The target was the cyclin-dependent kinases regulatory subunit.

Target sequence: MTHELAARIEYSEKYVDDTHEYRHVLLPKEMQRSLPDRLLAETEWRQLGVQQSRGWVHYAIHKPEPHILLFRRPLGTDPTTGRVNSSMEREAKEKYAQEMGQVRQ

Starting minibinder sequence: GEEEEEEEEDDANLTPKQRRARYVYRFNKKIFRRLRRSGDQSDRKLEVLDRNLRIFKRRYRRALRQ

Co-folded model of the target and the binder:
């Protein structure tokens, strides 16, 4: 049963602003009963079966559907360690500005 | 002359790549509107959501042309 529920977890494409990248992860609705009415620590959402790299923070709750998990992490986060340094942050922000310039209207 | 009616929900005439782009746009649109209703997002954050939704819409329209 847990394997089937984890297989139904949906992961959005990342979206960005000038300081963070974001993702929302949609849990099966059946898992909603298992969610506390608070933000989840990393160990907690990994125990639900969410599989993603390091550095993601569950930063907000969408109250009508709390099983939609809202994640963010700073631009330039190293996905292996979850840490950011000044060089990685600067490079990521430069890449963001270039990409936004190409798609900005 | 953009094709706003091309937001049809029917999958019959879309490639897998086009269906993915439509899903990304529509899924994010739904979630972003719900976040707006929660009342706990700053004006700056709502602006970021709106900007990224426009980007997803443009990517979907671009995928339709390919």

All structures and binding effects described here were predicted by computation, and none was measured.

The first variant combined R20K, K45L and R58Y. In the binder's first helix, Arg20 formed a salt bridge with target Glu13. In its second, Lys45 hydrogen-bonded to target Tyr22 and Tyr59, while Arg58 grazed target Gln102, Val103 and Gln105. The modelled interface improved, and this variant became the template for further changes. Lys20 kept the salt bridge, Leu45 lay against both tyrosines, and Tyr58 rested on Val103. Binder Ser38, Asp40 and Gln41 also gained contacts around target Ile61 and His62. Added nonpolar packing may have helped, although no single change could be credited.

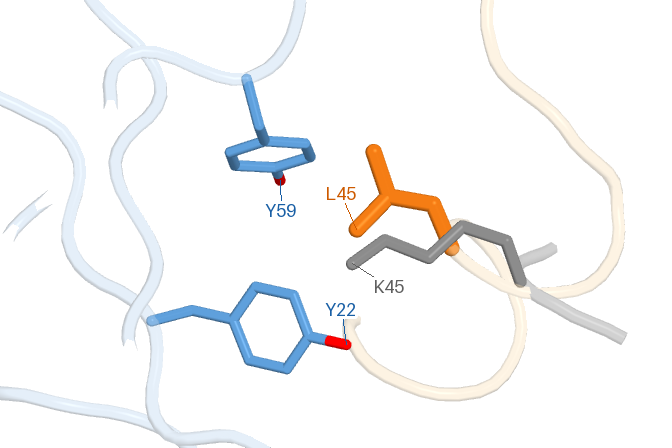
K45L beside target Tyr22 and Tyr59, with the old side chain in gray, the new one in orange and target residues in blue. The close-ups each come from a single predicted structure, whose polar contacts are dashed; the text goes by what most predictions agree on, which may be fewer bonds.

V24D replaced a first-helix valine that lay against target Glu13. The variant ranked far higher and became the template. Asp24 still touched Glu13, bringing two negative charges close together, and binder Tyr23 gained a hydrogen bond to target Glu10. That bond may have contributed, but like charges normally repel, and the contacts did not readily explain so large a gain.

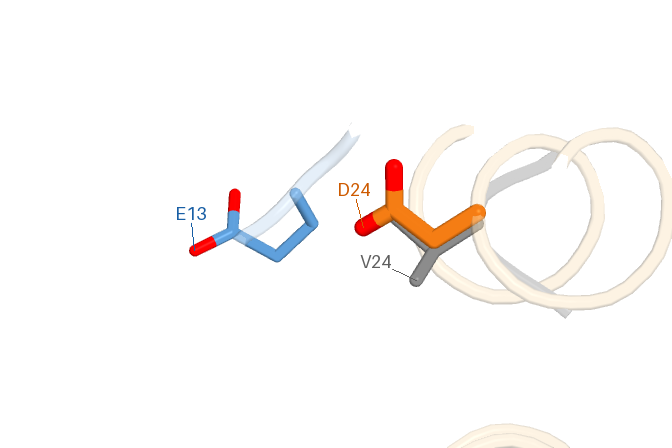
V24D shown with target Glu13.

L35Q, D40K and L45Y were introduced together. Binder Leu35, in the first helix, touched target His62 and Leu70. Asp40, in the loop between the helices, hydrogen-bonded to target His62 and the Lys63 backbone, and Leu45 met target Tyr22 and Tyr59. The modelled interface deteriorated sharply, and the template was retained. The binder could not be placed reliably, leaving its new contacts unknown. Added polarity at 35, charge reversal at 40 and extra bulk at 45 were all possible causes.

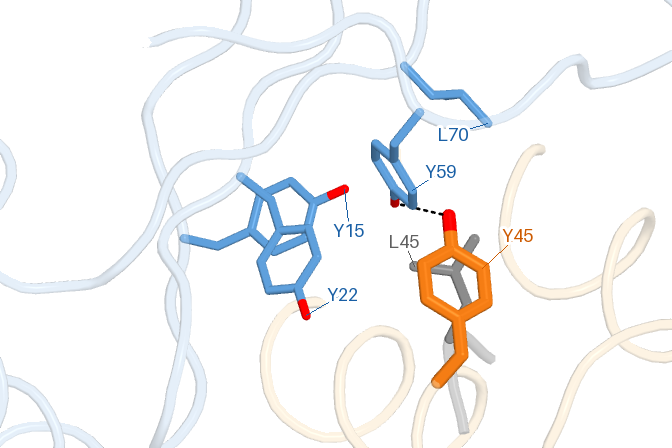
L45Y among target Tyr15, Tyr22, Tyr59 and Leu70.

The next variant carried R34L, L45V and V48F. Binder Arg34 formed a salt bridge with target Glu65 and a backbone hydrogen bond with His62. On the second helix, Leu45 contacted target Tyr22 and Tyr59, and Val48 contacted Asp17 and Tyr22. This combination ranked far lower and was dropped. Leu34 reached target Ile68 and Phe48 met Tyr15 and Tyr22, but Val45 had no stable partner and binder Asp40 lost its hold on target His62 and Lys63. The new packing apparently failed to offset these losses.

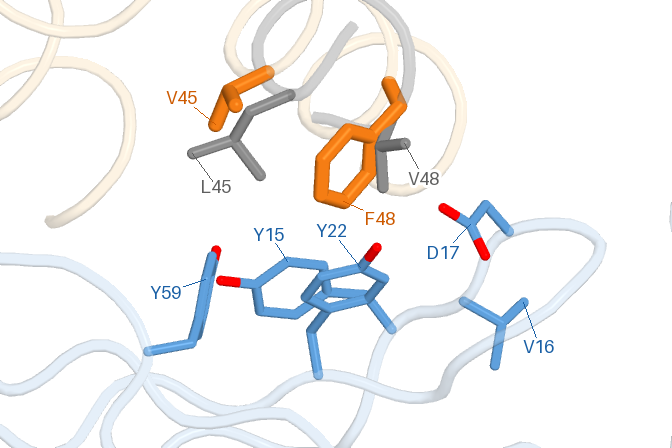
V48F and L45V with target Tyr15, Val16, Asp17, Tyr22 and Tyr59.

In the first helix, N28L replaced an asparagine that hydrogen-bonded to target His24. The modelled interface improved, and the change was carried forward. Leu28 settled against target Tyr15, while binder Phe32 lost contact with Tyr15 and His24, and binder Leu35 with target Leu70. Covering the aromatic ring with a nonpolar side chain from this position was probably worth more than the interactions given up.

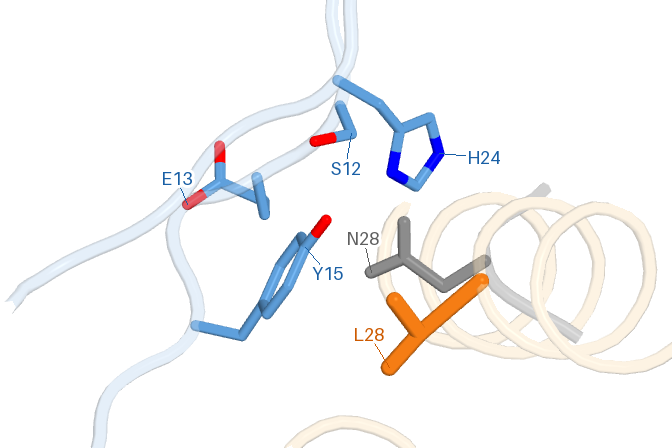
N28L near target Ser12, Glu13, Tyr15 and His24.

V48S put a small polar residue where the binder's valine had touched target Asp17 and Tyr22. The result ranked far below the template, which stayed in place. Ser48 only brushed target Tyr15, Val16 and Asp17, and binder Phe27 lost contact with target His24. Because the change stood alone, it suggested that valine's methyl groups supplied packing that serine could not.

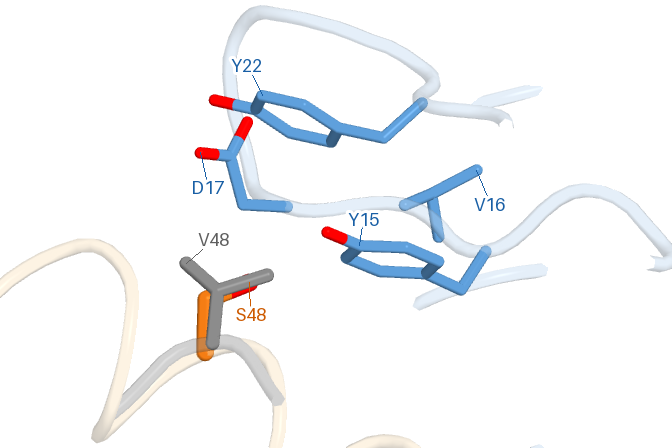
V48S with target Tyr15, Val16, Asp17 and Tyr22.

R34H altered the first-helix arginine paired with target Glu65. The modelled interface deteriorated, so arginine was kept. His34 still reached Glu65, but through a hydrogen bond instead of a salt bridge. Histidine is shorter and mostly uncharged at neutral pH, which likely made it a poorer partner for the carboxylate.

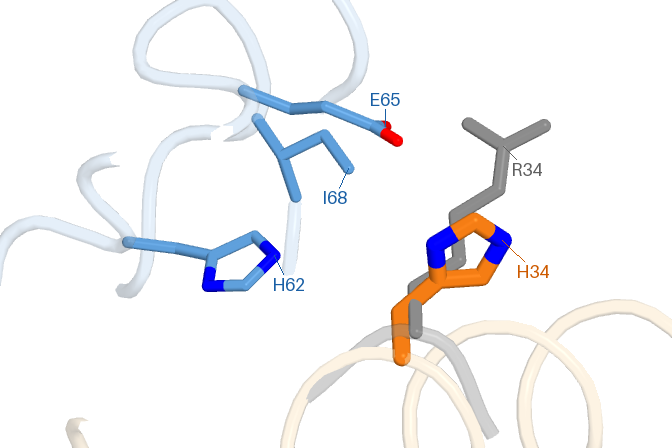
R34H beside target His62, Glu65 and Ile68.

S38P, N52S and F56E came next. Binder Ser38, late in the first helix, lay at the fringe of target His62 and Pro64. In the second helix, Asn52 touched target Tyr15 and hydrogen-bonded to the Val16 backbone, while Phe56 covered target Glu13 and Tyr15. The variant ranked much lower and was set aside. No dependable binding arrangement emerged. Proline could have distorted the helix, serine may have been too short to reach Val16, and glutamate may have been repelled by Glu13, but these effects could not be separated.

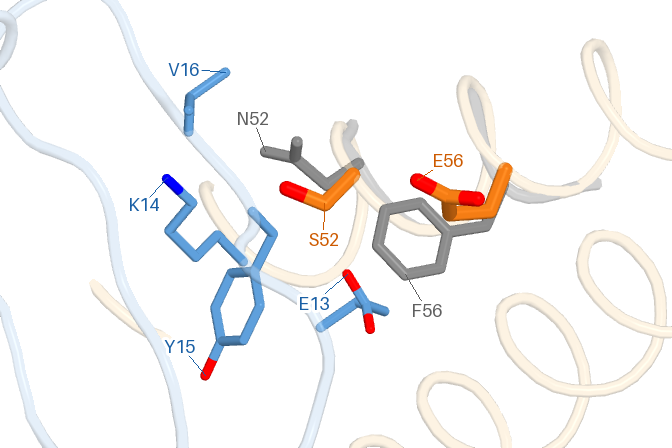
N52S and F56E with target Glu13, Lys14, Tyr15 and Val16.

Another variant joined N13E, L35F and D40W. Binder Asn13 sat in a loop without a regular target partner, Leu35 touched target His62, and Asp40 hydrogen-bonded to His62 and the Lys63 backbone. The ranking was essentially unchanged, as was the template. The binder's new Glu13 remained unengaged. Phe35 spread across target His24, His62, Ile68 and Leu70, while Trp40 lay along His62, Lys63 and Pro64 and bonded to the Ile61 backbone. However, binder Gln41 exchanged its bond to Ile61 for one to His62, and Leu45 lost target Tyr22. Gains and losses may have cancelled.

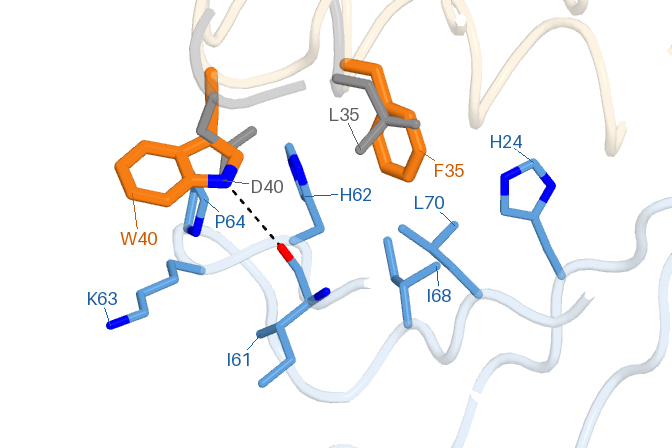
D40W and L35F with target His24, Ile61, His62, Lys63, Pro64, Ile68 and Leu70.

Y23F, L28A and V48E spanned both helices. Binder Tyr23 hydrogen-bonded to target Glu10, Leu28 rested on target Tyr15, and Val48 met target Asp17 and Tyr22. A large deterioration of the modelled interface followed, and none of the changes was kept. The binder's position was too uncertain to assign contacts. Plausible causes included removal of the tyrosine hydroxyl, reduced cover for Tyr15 and a new negative charge beside Asp17.

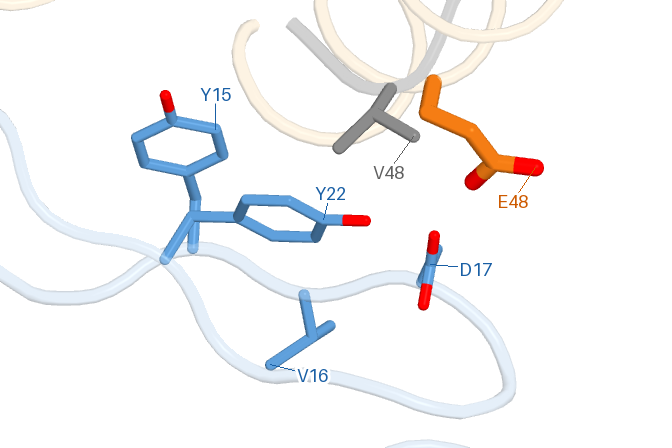
V48E near target Tyr15, Val16, Asp17 and Tyr22.

D24Y, L45V and F56M were then combined. In the template, Asp24 adjoined target Glu13, Leu45 touched target Tyr22 and Tyr59, and Phe56 lay over target Glu13 and Tyr15. This variant ranked far lower and was discarded. It gave no trustworthy model of the complex. Valine at 45 had lacked stable contacts in an earlier variant and may have done so again, though either accompanying change could also have been responsible.

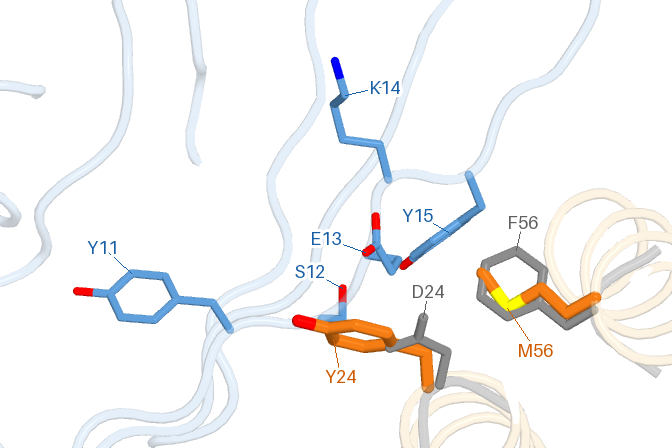
D24Y and F56M with target Tyr11, Ser12, Glu13, Lys14 and Tyr15.

D24R alone reversed the charge of the binder residue next to target Glu13. The modelled interface deteriorated greatly, and Asp24 stayed. Arg24 did form a salt bridge with Glu13, but binder Lys20 lost its own bridge to that residue, and binder Phe56 lost contact with target Tyr15. Arginine may have competed with Lys20, one helical turn away, whereas aspartate may have helped to position it. That reading would also fit the earlier advantage of aspartate over valine.

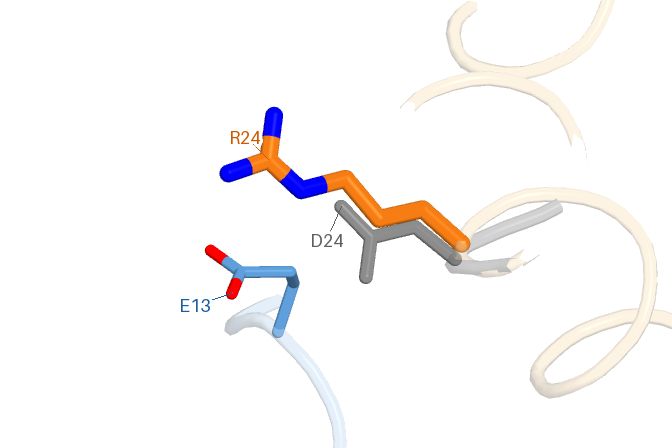
D24R shown with target Glu13.

R54K exchanged a second-helix arginine that only skimmed target Val103. The variant ranked about level with the template and was not adopted. Lys54 made fuller contact with Val103, but swapping one long, positive side chain for another at this peripheral site seemed to matter little.

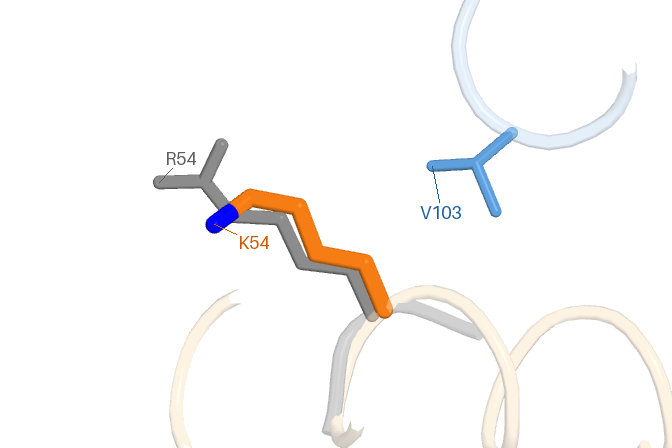
R54K beside target Val103.

The following variant contained L35F, Q41M and L45D. Binder Leu35 touched target His62, the loop residue Gln41 hydrogen-bonded to the backbone of target Ile61, and Leu45 lay against target Tyr22 and Tyr59. It ranked lower, leaving the template as it was. Phe35 added contacts with target His24 and Leu70, but Met41 merely grazed Leu70 and Asp45 found no lasting partner. The bond from binder Tyr23 to target Glu10 also disappeared. Since Phe35 had appeared in a neutral variant, the changes at 41 and 45 were the likelier causes.

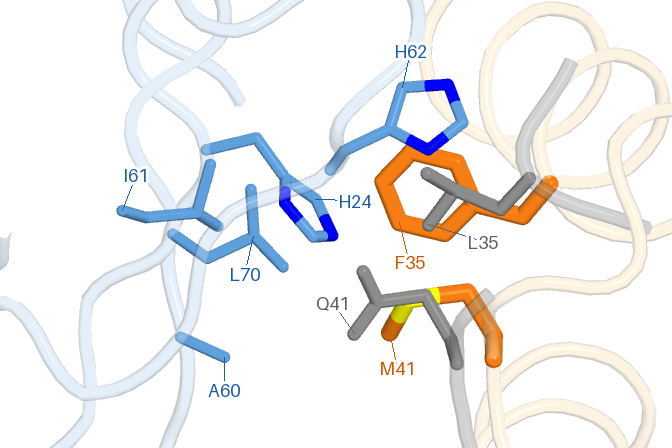
L35F and Q41M with target His24, Ala60, Ile61, His62 and Leu70.

I55V shortened a second-helix side chain that rested on Met100 and Val103 in a target helix. The modelled interface was about as good as before, and the template kept isoleucine. Val55 reached the same residues, suggesting that the extra carbon was dispensable.

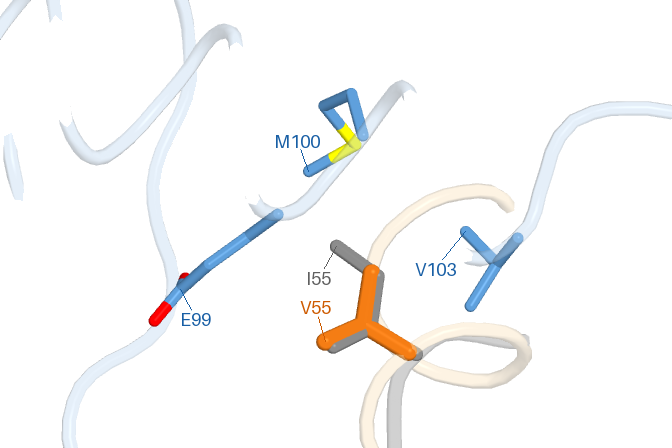
I55V near target Glu99, Met100 and Val103.

I31L, L49I and R62K were made together. Binder Ile31, in the first helix, touched target His24 and Ile68. In the second, Leu49 met target Tyr15 and Arg62 had marginal contact with target Gln102. The variant ranked higher and became the template. Leu31 kept His24 and shifted from Ile68 to Leu70, Ile49 stayed on Tyr15, and Lys62 made no persistent contact. Binder Phe27 gained a backbone hydrogen bond with His24, and Arg34 added packing against target Glu65. A closer fit to the target's strands was a plausible explanation, although the changes were not tested individually.

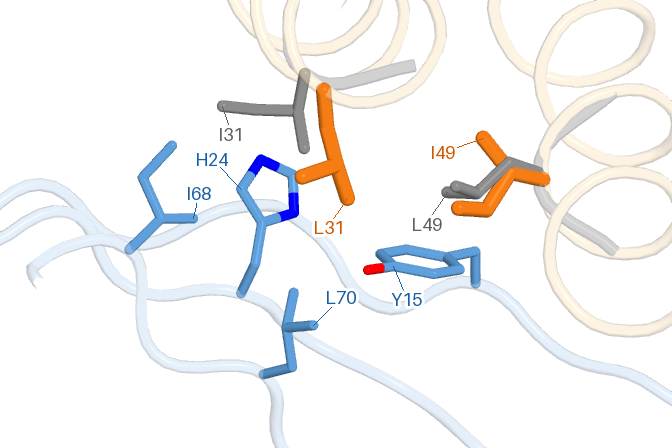
I31L and L49I with target Tyr15, His24, Ile68 and Leu70.

I49A trimmed the binder isoleucine on target Tyr15 to a methyl group. The modelled interface deteriorated markedly, and the change was rejected. Ala49 no longer engaged the target consistently, and new contacts from binder Ile55 and Tyr58 to target Glu99, Gln102 and Val103 did not compensate. Position 49 appeared to need a side chain large enough to reach the ring, as leucine and isoleucine both were.

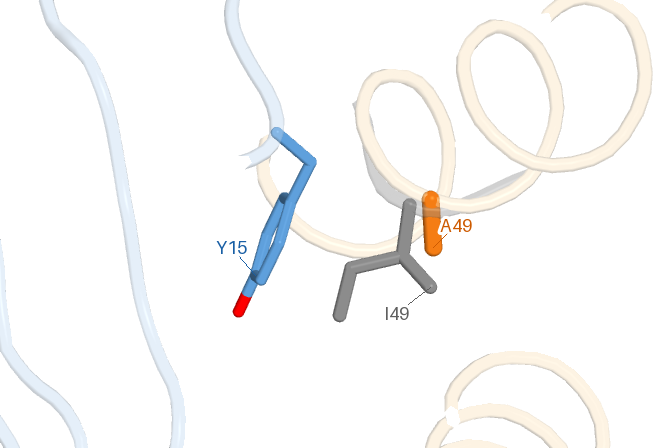
I49A beside target Tyr15.

L28H, L31I and R36E all fell in the first helix. Leu28 touched target Tyr15, Leu31 touched target His24 and Leu70, and Arg36 had no regular partner on the target. The combination ranked far lower and was not retained. His28 contacted Tyr15 and His24, Ile31 moved from Leu70 back to Ile68, and Glu36 stayed unengaged. Binder Phe27 lost its backbone bond with His24, although Leu35, Ser38 and Val48 gained contacts. A polar residue at 28 may have been costly, consistent with leucine outranking asparagine, but the other changes could have contributed.

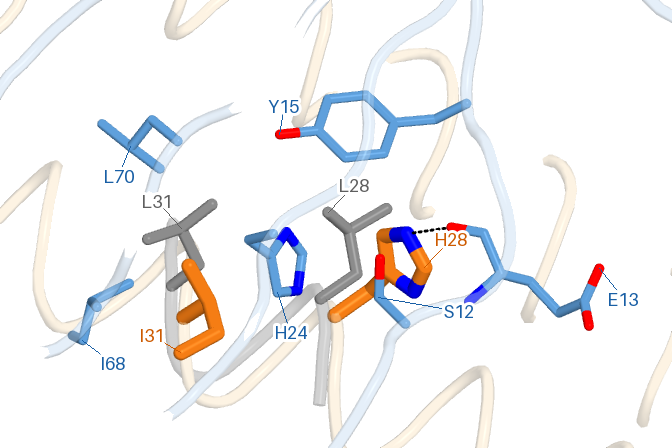
L31I and L28H with target Ser12, Glu13, Tyr15, His24, Ile68 and Leu70.

S38Y enlarged the binder serine that lightly touched target His62 and Pro64. The ranking stayed about the same, and the template was unchanged. Tyr38 lay against both residues, and binder Arg54, Ile55 and Tyr58 gained contacts with target Val103, Glu99 and Gln102, respectively. The contacts did not explain why this added packing brought no benefit.

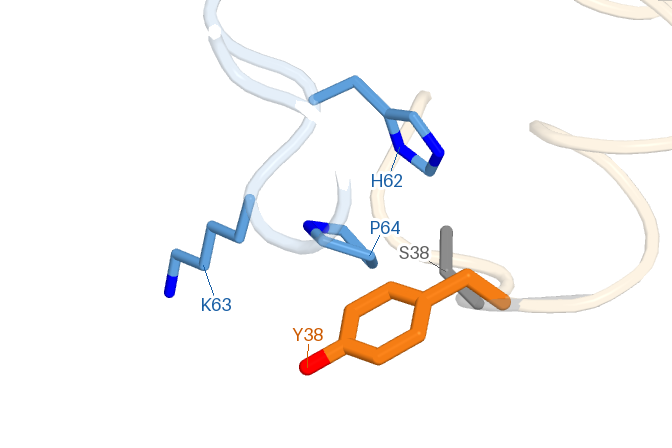
S38Y near target His62, Lys63 and Pro64.

The best design overall carried R20K, V24D, N28L, I31L, K45L, L49I, R58Y and R62K. It ranked far higher than the starting design, and its interface was predicted with confidence.

Final sequence: GEEEEEEEEDDANLTPKQRKARYDYRFLKKLFRRLRRSGDQSDRLLEVIDRNLRIFKYRYRKALRQ

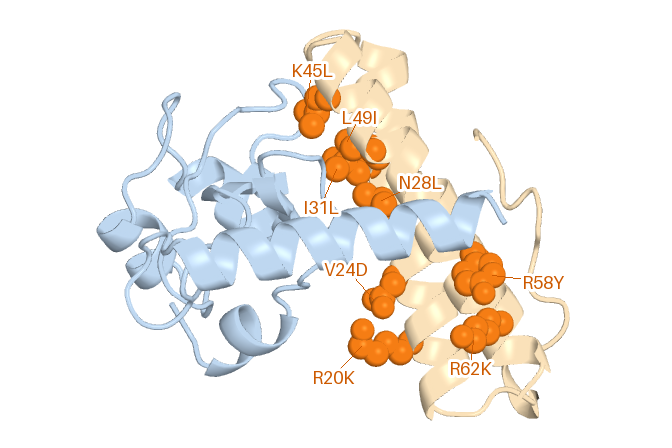
The final complex, with the target in pale blue, the binder in pale orange and side chains that differ from the start as orange spheres.

Overall, the predictions favored nonpolar cover for target Tyr15 and the neighboring strands. Binder Leu28, Ile49 and Phe56 gathered around Tyr15, Leu45 and Val48 met target Tyr22, and Phe27 and Leu31 met target His24. Single changes gave the clearest support for leucine at 28, valine at 48 and an aliphatic residue larger than alanine at 49. Evidence for Leu31, Leu45 and Phe56 came only from combined changes.

Around this patch, the predictions favored arginine at 34 opposite target Glu65, and aspartate at 24 with Lys20 paired to target Glu13. The best design also retained hydrogen bonds from binder Tyr23, Asp40, Gln41 and Asn52, plus untested salt bridges from Arg44 to target Asp17 and Asp18 and from Arg59 to target Glu99. Binder positions 54 and 55 tolerated conservative changes, and extra aromatic bulk at 35, 38 or 40 brought no net gain. The changes to avoid, by these predictions, were shrinking the central nonpolar residues or making them polar, giving up the salt bridge at 34, and placing arginine at 24, despite its apparent charge match with the target.